# Mutating a minibinder against triosephosphate isomerase

The target was triosephosphate isomerase from the Bacteroidota/Chlorobiota group: MASRTPLLAGNWKMNQDQQATMDFMYALSAWLQEHDASSLDIALFPSYLSIPAAIATADDAVIVGAQTVASYDEGAYTGEVSAGMIADAGCGAVLVGHSERREYFGESEKDFVVKVEKALAAGLQVVYCVGETLDHRKAESQEDVVRKQLDPVLRGLDEAHWASMSIAYEPVWAIGTGETASPEQAQEMHAFIRGWLTNAVGASVADNTRILYGGSMKPGNAKELLSQPDVDGGLIGGASLQVESFTEILSHALS

The starting design was a 63-residue minibinder: MFSPEMKLQLLPIAERLERRTRARRERDASADEAGSPGFRRLRRRQRRVRQRLLRELQAWRRS

A model of the two together, with the target as the first chain:
């Protein structure tokens, strides 16, 4: 089996102004001139207002993406940004279903079906986020919860679109708390998700779809996490805000 | 979209990045083949957007 190209993605969330974006992107480009990262895919997801600065200053190896997308092409949706606007700005990717959207903004699978459809129609890569809460974990229902997050959104996708899909597993109980999944816990859920892909879509899609760890990946744990058979990269939060910690993680993916 | 002060900062950065990118590609004929096929297509598209912006900034400087 050919190995999957690792995807290292930084989600900046509500951080970094335009100046910080330019400084980060320039420093990352300097690092990339000195390190052969050609075996990786690299993406960064700044806030909307920083996307133009990110596009202007990103190294050729780095795809810029948006942290969310509207379910509509245009119209009376004050404050929303369409997939077409995101693509027109030069972005190549978008996040859908991030735990913070589910928790703080009330988004659900019915929204995500449409958001994925709109993003794919605009030629964007989609990182679809799934994951269980601590309560789900205590109830030992994490697999059922994740299956219910995957089925209504992804089961019906045309096989041709799967080349544009990645899945991020976010153990929500480990996001922003200082807790993290052990490599074994991450692998267990990543293998479950790949099993779902095999059964729902087929072995070829399952073997080629990247499943990213979206918990607390940091320089100190990245090597062990990335060594797991079904961990194909990371959706990295806090450690993606400093170029030094982000490039340390990239170095682990290269070795 | 950028203030004049931001344009003054962006222009030299974008010019330096374009020179770095060009030099890398001249040094390594396979530079455009890095990463996954899907990402290669996205990188090419993003590069065209960035190059258009650079031309607009350069025209602004001349005006």
């Amino acid at each position: 089996m050919a190995s999957r190209t690792p995807l290292l993605a930084g989600n900046w969330k509500m951080n970094q102004d335009q100046q910080a974006t330019m400084d980060f992107m320039y420093a990352l480009s300097a690092w990339l001139q000195e390190h052969d990262a050609s075996s990786l895919d690299i993406a960064l997801f700044p806030s909307y207002l920083s996307i133009p600065a990110a596009i202007a200053t990103a190294d050729d190896a780095v795809i810029v993406g948006a942290q969310t997308v509207a379910s509509y092409d245009e119209g009376a949706y004050t404050g929303e940004v369409s997939a077409g606007m995101i693509a027109d700005a030069g972005c190549g990717a978008v996040l859908v279903g991030h735990s913070e959207r589910r928790e703080y903004f009330g988004e659900s699978e019915k929204d995500f079906v449409v958001k994925v459809e709109k993003a794919l129609a605009a030629g964007l890569q989609v990182v679809y986020c799934v994951g269980e809460t601590l309560d789900h974990r205590k109830a030992e229902s994490q697999e059922d919860v994740v299956r219910k997050q995957l089925d209504p959104v992804l089961r019906g996708l045309d096989e041709a679109h799967w080349a544009s899909m990645s899945i991020a597993y976010e153990p929500v109980w480990a996001i922003g708390t200082g807790e993290t999944a052990s490599p074994e816990q991450a692998q267990e859920m990543h293998a479950f998700i790949r099993g779902w892909l095999t059964n729902a879509v087929g072995a070829s899609v399952a073997d080629n779809t990247r499943i990213l760890y979206g918990g607390s990946m940091k320089p100190g744990n990245a090597k062990e996490l990335l060594s797991q058979p079904d961990v194909d990269g990371g959706l990295i939060g806090g450690a993606s805000l400093q170029v030094e910690s982000f490039t340390e993680i990239l170095s682990h993916a290269l070795s | 979209m950028f203030s004049p002060e931001m344009k003054l900062q962006l222009l030299p950065i974008a010019e330096r990045l374009e020179r770095r990118t060009r030099a890398r590609r001249e040094r390594d004929a396979s530079a455009d083949e890095a990463g996954s096929p899907g990402f290669r297509r996205l990188r090419r598209r993003q590069r065209r957007v960035r190059q258009r912006l650079l031309r607009e900034l350069q025209a602004w400087r001349r005006s």

The binder lay across the target with two helices. The first, with the loop preceding it, covered target Gln18, Gln19, Met22, Tyr26 and Pro52 to Thr57. The second ran from target strand residues Leu7, Asp41, Ile63 and Gln125 past an acidic loop bearing Asp59 and Asp60. The binder's connecting loop met target Ser38 and Asp41.

Each candidate was made from the working design, the best so far, and compared with it. All structures and binding effects described here, however plausible, are computed predictions rather than measurements.

## Ser36→Gln

Ser36→Gln, in the binder's connecting loop, was predicted to impair binding. Serine had hydrogen-bonded to target Asp41 through both backbone and side chain. Glutamine reached target Arg210 but kept only the backbone bond, and binder Ala34 and Gly35 lost touch with target Ser38. Although binder Arg43 gained a salt bridge to Asp41, the short hydroxyl side chain apparently seated this loop better.

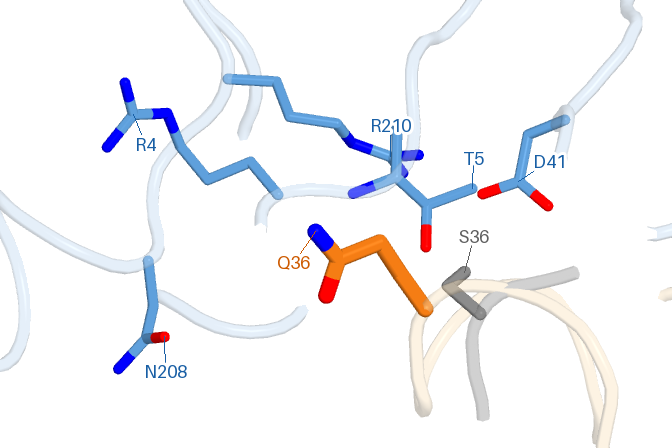
Ser36→Gln near target Thr5, Asp41 and Arg210, with the old side chain gray, the new one orange and target residues blue. These views use one predicted model apiece and draw its polar contacts as dashes; only those that persist from model to model count as bonds in the text.

## Arg20→Val, Arg43→Pro and Arg45→Tyr

The modelled interaction became far weaker with Arg20→Val, Arg43→Pro and Arg45→Tyr, and no reliable bound arrangement emerged. Binder Arg20, in the first helix, had rested against target Gln33. In the second, Arg43 and Arg45 had hydrogen-bonded to the backbone of target Asp60 and Cys91, respectively. Proline within a helix is a likely culprit because it interrupts backbone hydrogen bonding, but the three effects could not be separated.

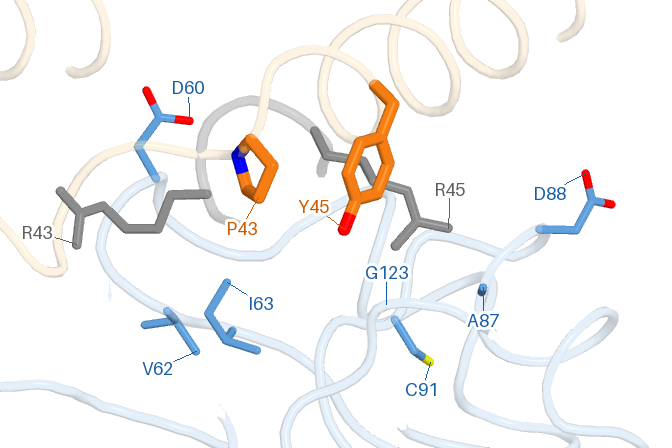
Arg43→Pro and Arg45→Tyr laid onto the earlier design's pose, near target Asp60, Ile63 and Cys91.

## Met6→Phe

Met6→Phe, early in the first helix, was predicted to improve binding. Phenylalanine kept methionine's contacts with target Gln18 and Met22 and added Ala53. Nearby, binder Leu10 gained target Ala56, and Ile13 exchanged target Thr57 for Met22. The broad, rigid ring probably filled this largely nonpolar patch better than a flexible chain. Phe6 entered the working design.

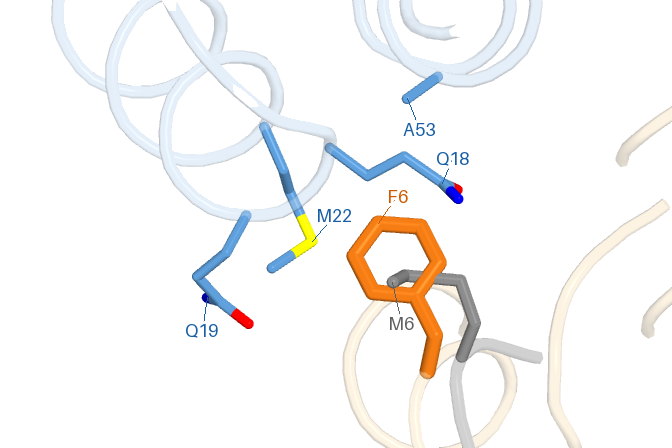
Met6→Phe among target Gln18, Met22 and Ala53.

## Phe2→Ile, Gln9→Leu and Arg50→Lys

Together, Phe2→Ile, Gln9→Leu and Arg50→Lys were predicted to impair binding severely, leaving no dependable model of the complex. Near the binder's amino terminus, Phe2 had covered target Gln18, Pro52 and Ala53, while Gln9 had hydrogen-bonded to target Gln19. Arg50, in the second helix, had lain on target Ile55 and Ala56 and paired with Asp60. Leucine cannot make glutamine's hydrogen bond, and the other replacements are smaller than the originals, so any could have contributed.

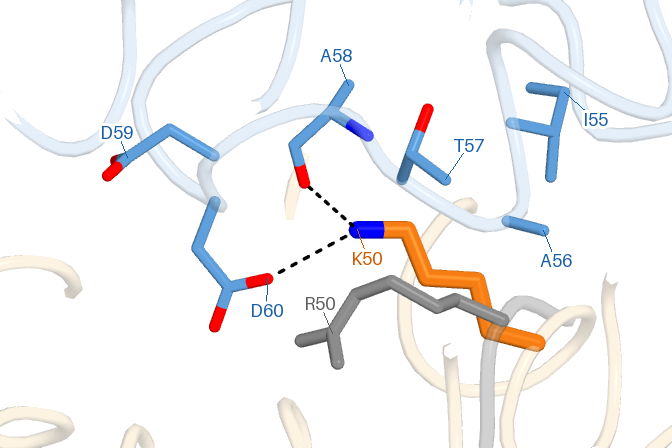
Arg50→Lys beside target Ile55, Ala56 and Asp60.

## Phe39→Lys

With Phe39→Lys, near the start of the second helix, the modelled interaction grew much weaker and the binder's placement became uncertain. The ring had sat against target Leu7, Asp41, Ile63 and Gln125. Lysine might seem a good partner for Asp41, but exchanging a flat, nonpolar face for a charged chain probably cost too much beside the leucine and isoleucine.

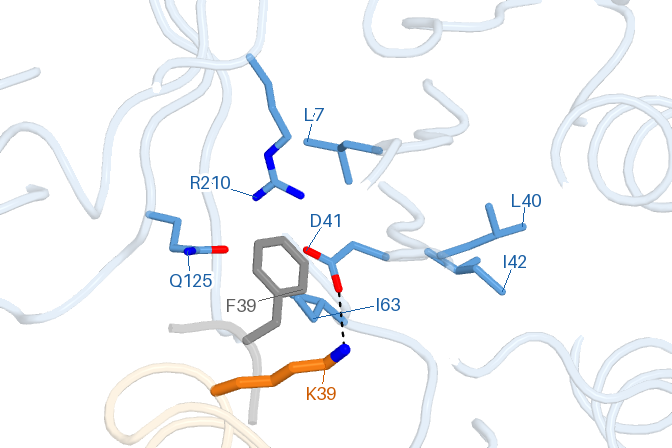
Phe39→Lys near target Leu7, Asp41, Ile63 and Gln125.

## Ile13→Arg

Ile13→Arg, in the first helix, left predicted binding about the same and was not retained. Like isoleucine, arginine touched target Met22 and Tyr26. Its long hydrocarbon stem could presumably supply the packing while holding the charge clear.

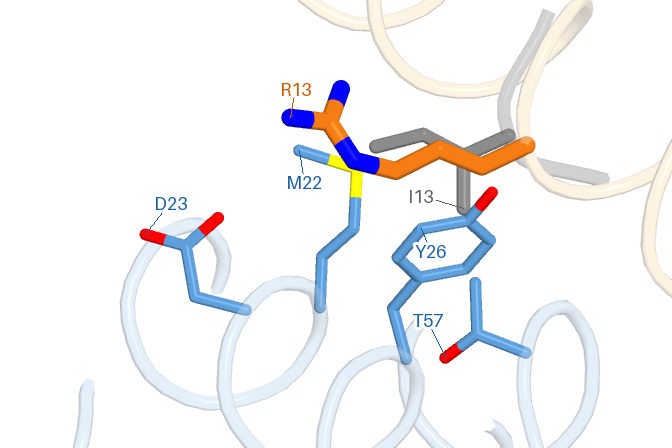
Ile13→Arg beside target Met22 and Tyr26.

## Leu17→Trp, Gly38→Pro and Val49→Ile

The combination of Leu17→Trp, Gly38→Pro and Val49→Ile made the modelled interaction weaker. In the first helix, tryptophan kept leucine's contact with target Tyr26 but traded Thr57 for Ser29, Ala30 and Gln33. Binder Arg20 lost its hydrogen bond to Ser29, possibly displaced by the large ring. In the second helix, Pro38 only grazed the target, as glycine had, while Ile49 kept target Gly90 but lost Ile55. No single mutation could be blamed.

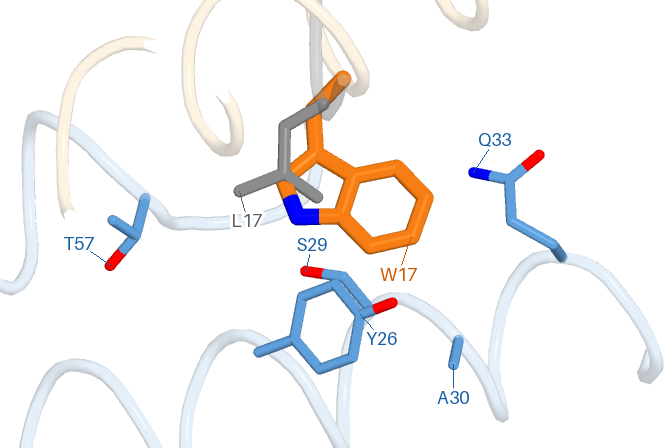
Leu17→Trp near target Tyr26, Ser29, Ala30, Gln33 and Thr57.

## Leu42→Met

Predicted binding was essentially unchanged by Leu42→Met in the second helix, so leucine stayed. Methionine preserved the contacts with target Ile63 and Gly92 but lost Gln125. This suggested that the position did not depend on leucine's exact shape.

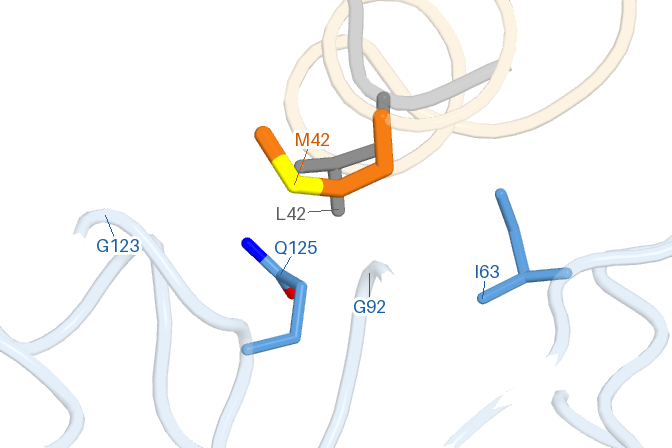
Leu42→Met near target Ile63, Gly92 and Gln125.

## Thr21→Asn and Arg45→Lys

The modelled interaction got stronger with Thr21→Asn and Arg45→Lys. Threonine, in the first helix, had simply rested against target Asp60. Asparagine also touched Asp59 and hydrogen-bonded to both the backbone and side chain of Asp60, as suits an amide facing an acidic loop. Lys45, in the second helix, gave up arginine's bond to the backbone of target Cys91 and found no lasting partner.

Binder Arg20 and Arg50 also gained bonds to the target backbone, at Tyr26 and Ala58, respectively. Asn21 was the likelier source of the improvement, although it was not tested alone. Both mutations joined Phe6 in the working design.

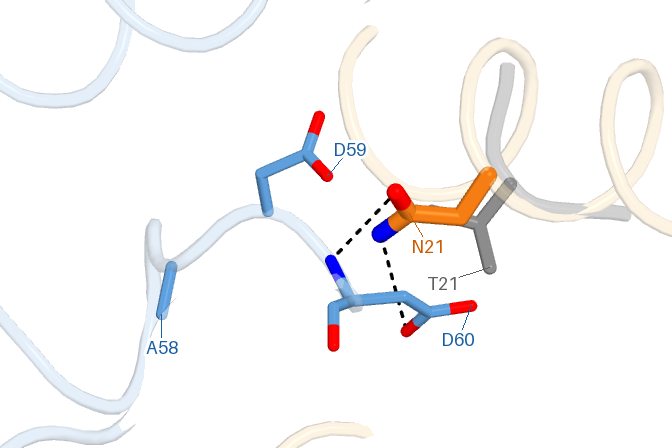
Thr21→Asn beside target Ala58, Asp59 and Asp60.

## Gln9→His, Ala14→Lys and Phe39→Tyr

Gln9→His, Ala14→Lys and Phe39→Tyr were predicted to impair binding greatly, and the complex could not be modelled with confidence. In the first helix, the mutations replaced the glutamine bonded to target Gln19 and put a long, charged chain where alanine had just brushed target Ala56. In the second, tyrosine added a hydroxyl to the ring facing target Leu7 and Ile63. Burying that hydroxyl may have been costly, but this candidate could not establish it.

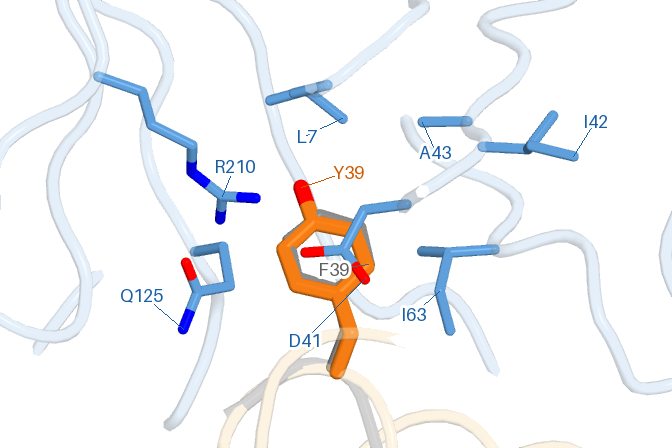
Phe39→Tyr near target Leu7, Asp41, Ile63 and Gln125.

## Ile13→Val

Ile13→Val made no appreciable difference to the modelled interaction, and the working design kept isoleucine. Valine, one carbon smaller, still reached target Met22 and Tyr26 from the first helix, so a modest nonpolar side chain seemed sufficient.

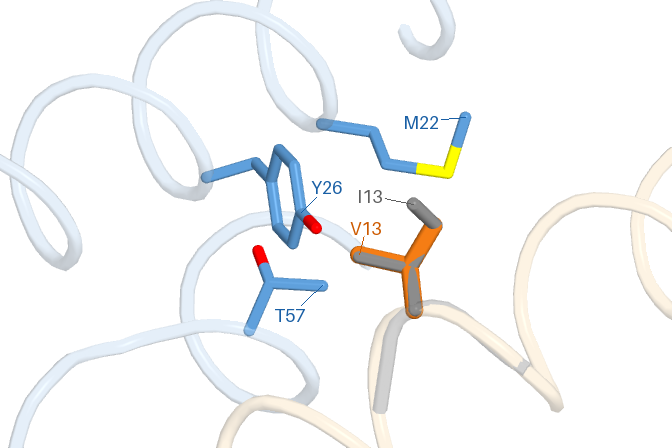
Ile13→Val near target Met22, Tyr26 and Thr57.

## Phe39→His

Phe39→His was predicted to impair binding. From the second helix, histidine still met target Asp41 and Ile63, but it lost Leu7 and Gln125. A flat ring apparently preserved part of the fit, yet this smaller, more polar one could not cover the strands as phenylalanine had.

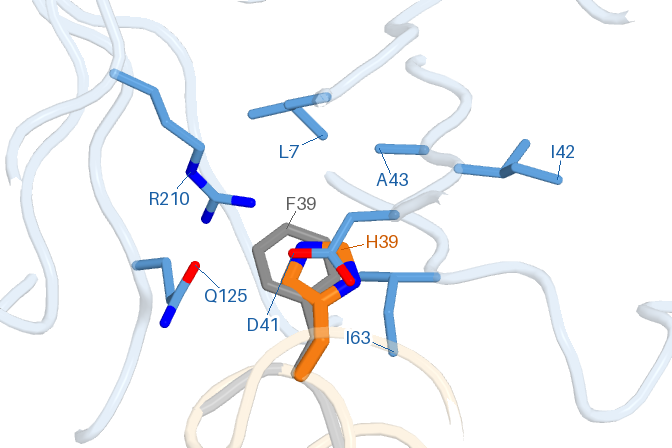
Phe39→His near target Leu7, Asp41, Ile63 and Gln125.

## Gln9→Thr

The modelled interaction became much weaker after Gln9→Thr in the first helix. Threonine touched target Met22 but lost the hydrogen bond to Gln19, probably for lack of reach. Binder Phe2 also lost target Gln18 and Ala53, Ile13 lost target Tyr26, and binder Glu18 came close to the similarly charged target Asp60. These scattered changes suggested a shift of the helix, which might explain so large an effect.

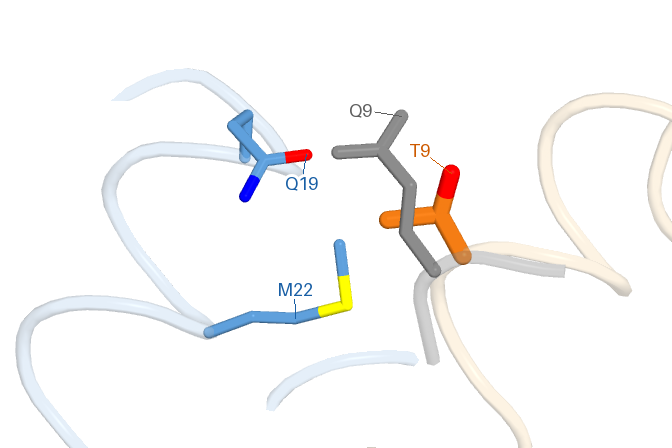
Gln9→Thr near target Gln19 and Met22.

## Phe39→Glu

Phe39→Glu was predicted to impair binding drastically, with no trustworthy binding position remaining. In place of the ring on the second helix, a carboxylate would face the nonpolar target residues Leu7 and Ile63 and the negative Asp41. Repulsion may have contributed, but lysine had also fared badly here, so loss of nonpolar packing was the likelier common cause.

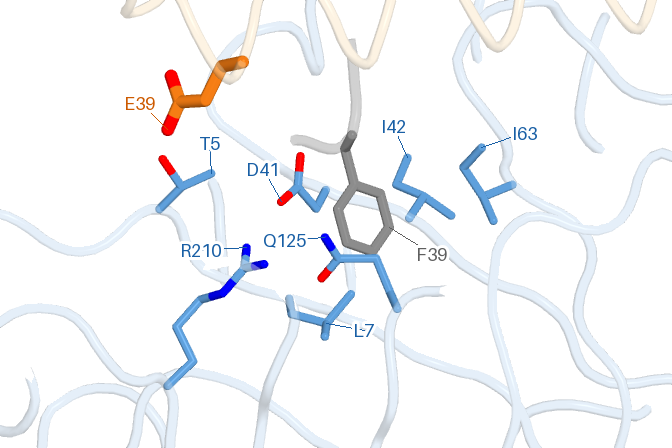
Phe39→Glu laid onto the earlier design's pose, near target Leu7, Asp41 and Ile63.

## Ile13→Asp

Ile13→Asp made the modelled interaction far weaker. Aspartate kept target Met22 but lost Tyr26, and binder Phe2 came away from target Gln18 and Ala53. Isoleucine, valine and arginine had all offered hydrocarbon to this patch. Aspartate carries its charge close to the helix backbone and probably could neither pack well nor stay hydrated.

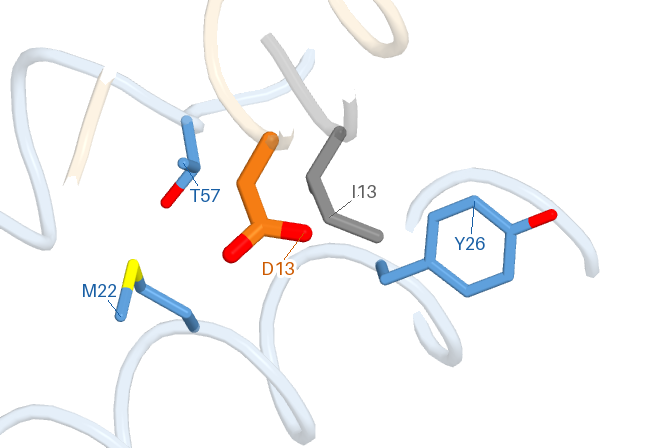
Ile13→Asp near target Met22, Tyr26 and Thr57.

## Ile13→Val, Arg16→Glu and Leu42→Ala

Ile13→Val, Arg16→Glu and Leu42→Ala together were predicted to improve binding. In the first helix, Val13 kept target Met22 and Tyr26 and added Thr57, while Glu16 lay against Tyr26 without arginine's hydrogen bond. In the second, Ala42 touched target Ile63 where leucine had met Gly92 and Gln125. Binder Asn21 gained a hydrogen bond to the backbone of target Ala58, and binder Ser36 gained one to target Arg210, although the connecting loop lost some other contacts.

Smaller side chains may have let the helices settle differently, but the contacts did not clearly explain the gain. Valine alone had been neutral, and the other mutations were not isolated. All three were carried forward.

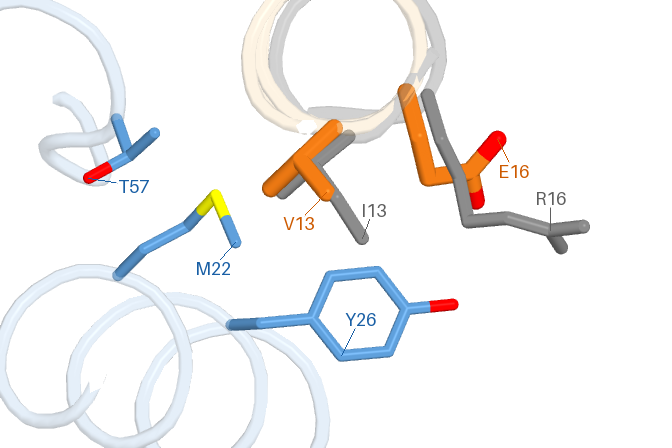
Ile13→Val and Arg16→Glu near target Met22, Tyr26 and Thr57.

## The resulting design

The best design overall carried Met6→Phe, Ile13→Val, Arg16→Glu, Thr21→Asn, Leu42→Ala and Arg45→Lys. Its interface was modelled with confidence, and it was predicted to bind far better than the starting design.

Its sequence was: MFSPEFKLQLLPVAEELERRNRARRERDASADEAGSPGFRRARRKQRRVRQRLLRELQAWRRS

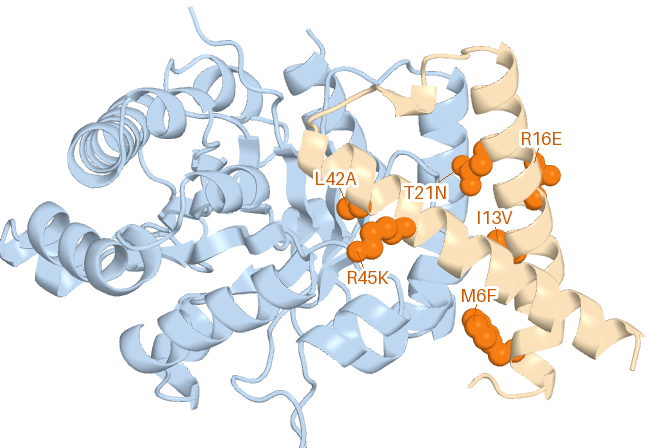
The final complex, with the target pale blue, the binder pale orange and side chains that differ from the start shown as orange spheres.

## What the target asks of a binder

The predictions favored nonpolar cover in two regions. Against target Leu7 and Ile63, binder position 39 did best with phenylalanine. Across target Met22, Tyr26 and Ala53, phenylalanine was preferred to methionine at binder position 6, with Phe2, Leu10 and Leu17 completing the surface. Position 13 accepted isoleucine, valine or arginine, all able to present hydrocarbon.

Among polar residues, the predictions favored Ser36 beside target Asp41 and glutamine at binder position 9, although Gln9 had no steady contact in the final model. The target's acidic loop was met by binder Asn21 and by salt bridges from Arg24, Arg25, Arg47 and Arg50, while binder Gln46 bonded to the backbone of target Val62 and Val64. These contacts were not tested individually. Binder positions 16, 42 and 45 appeared more forgiving.

The predictions argued against histidine or either charge at binder position 39, aspartate at 13, threonine at 9 and glutamine at 36. Proline within the second helix and tryptophan at 17 were also suspect, though only as parts of combined mutations.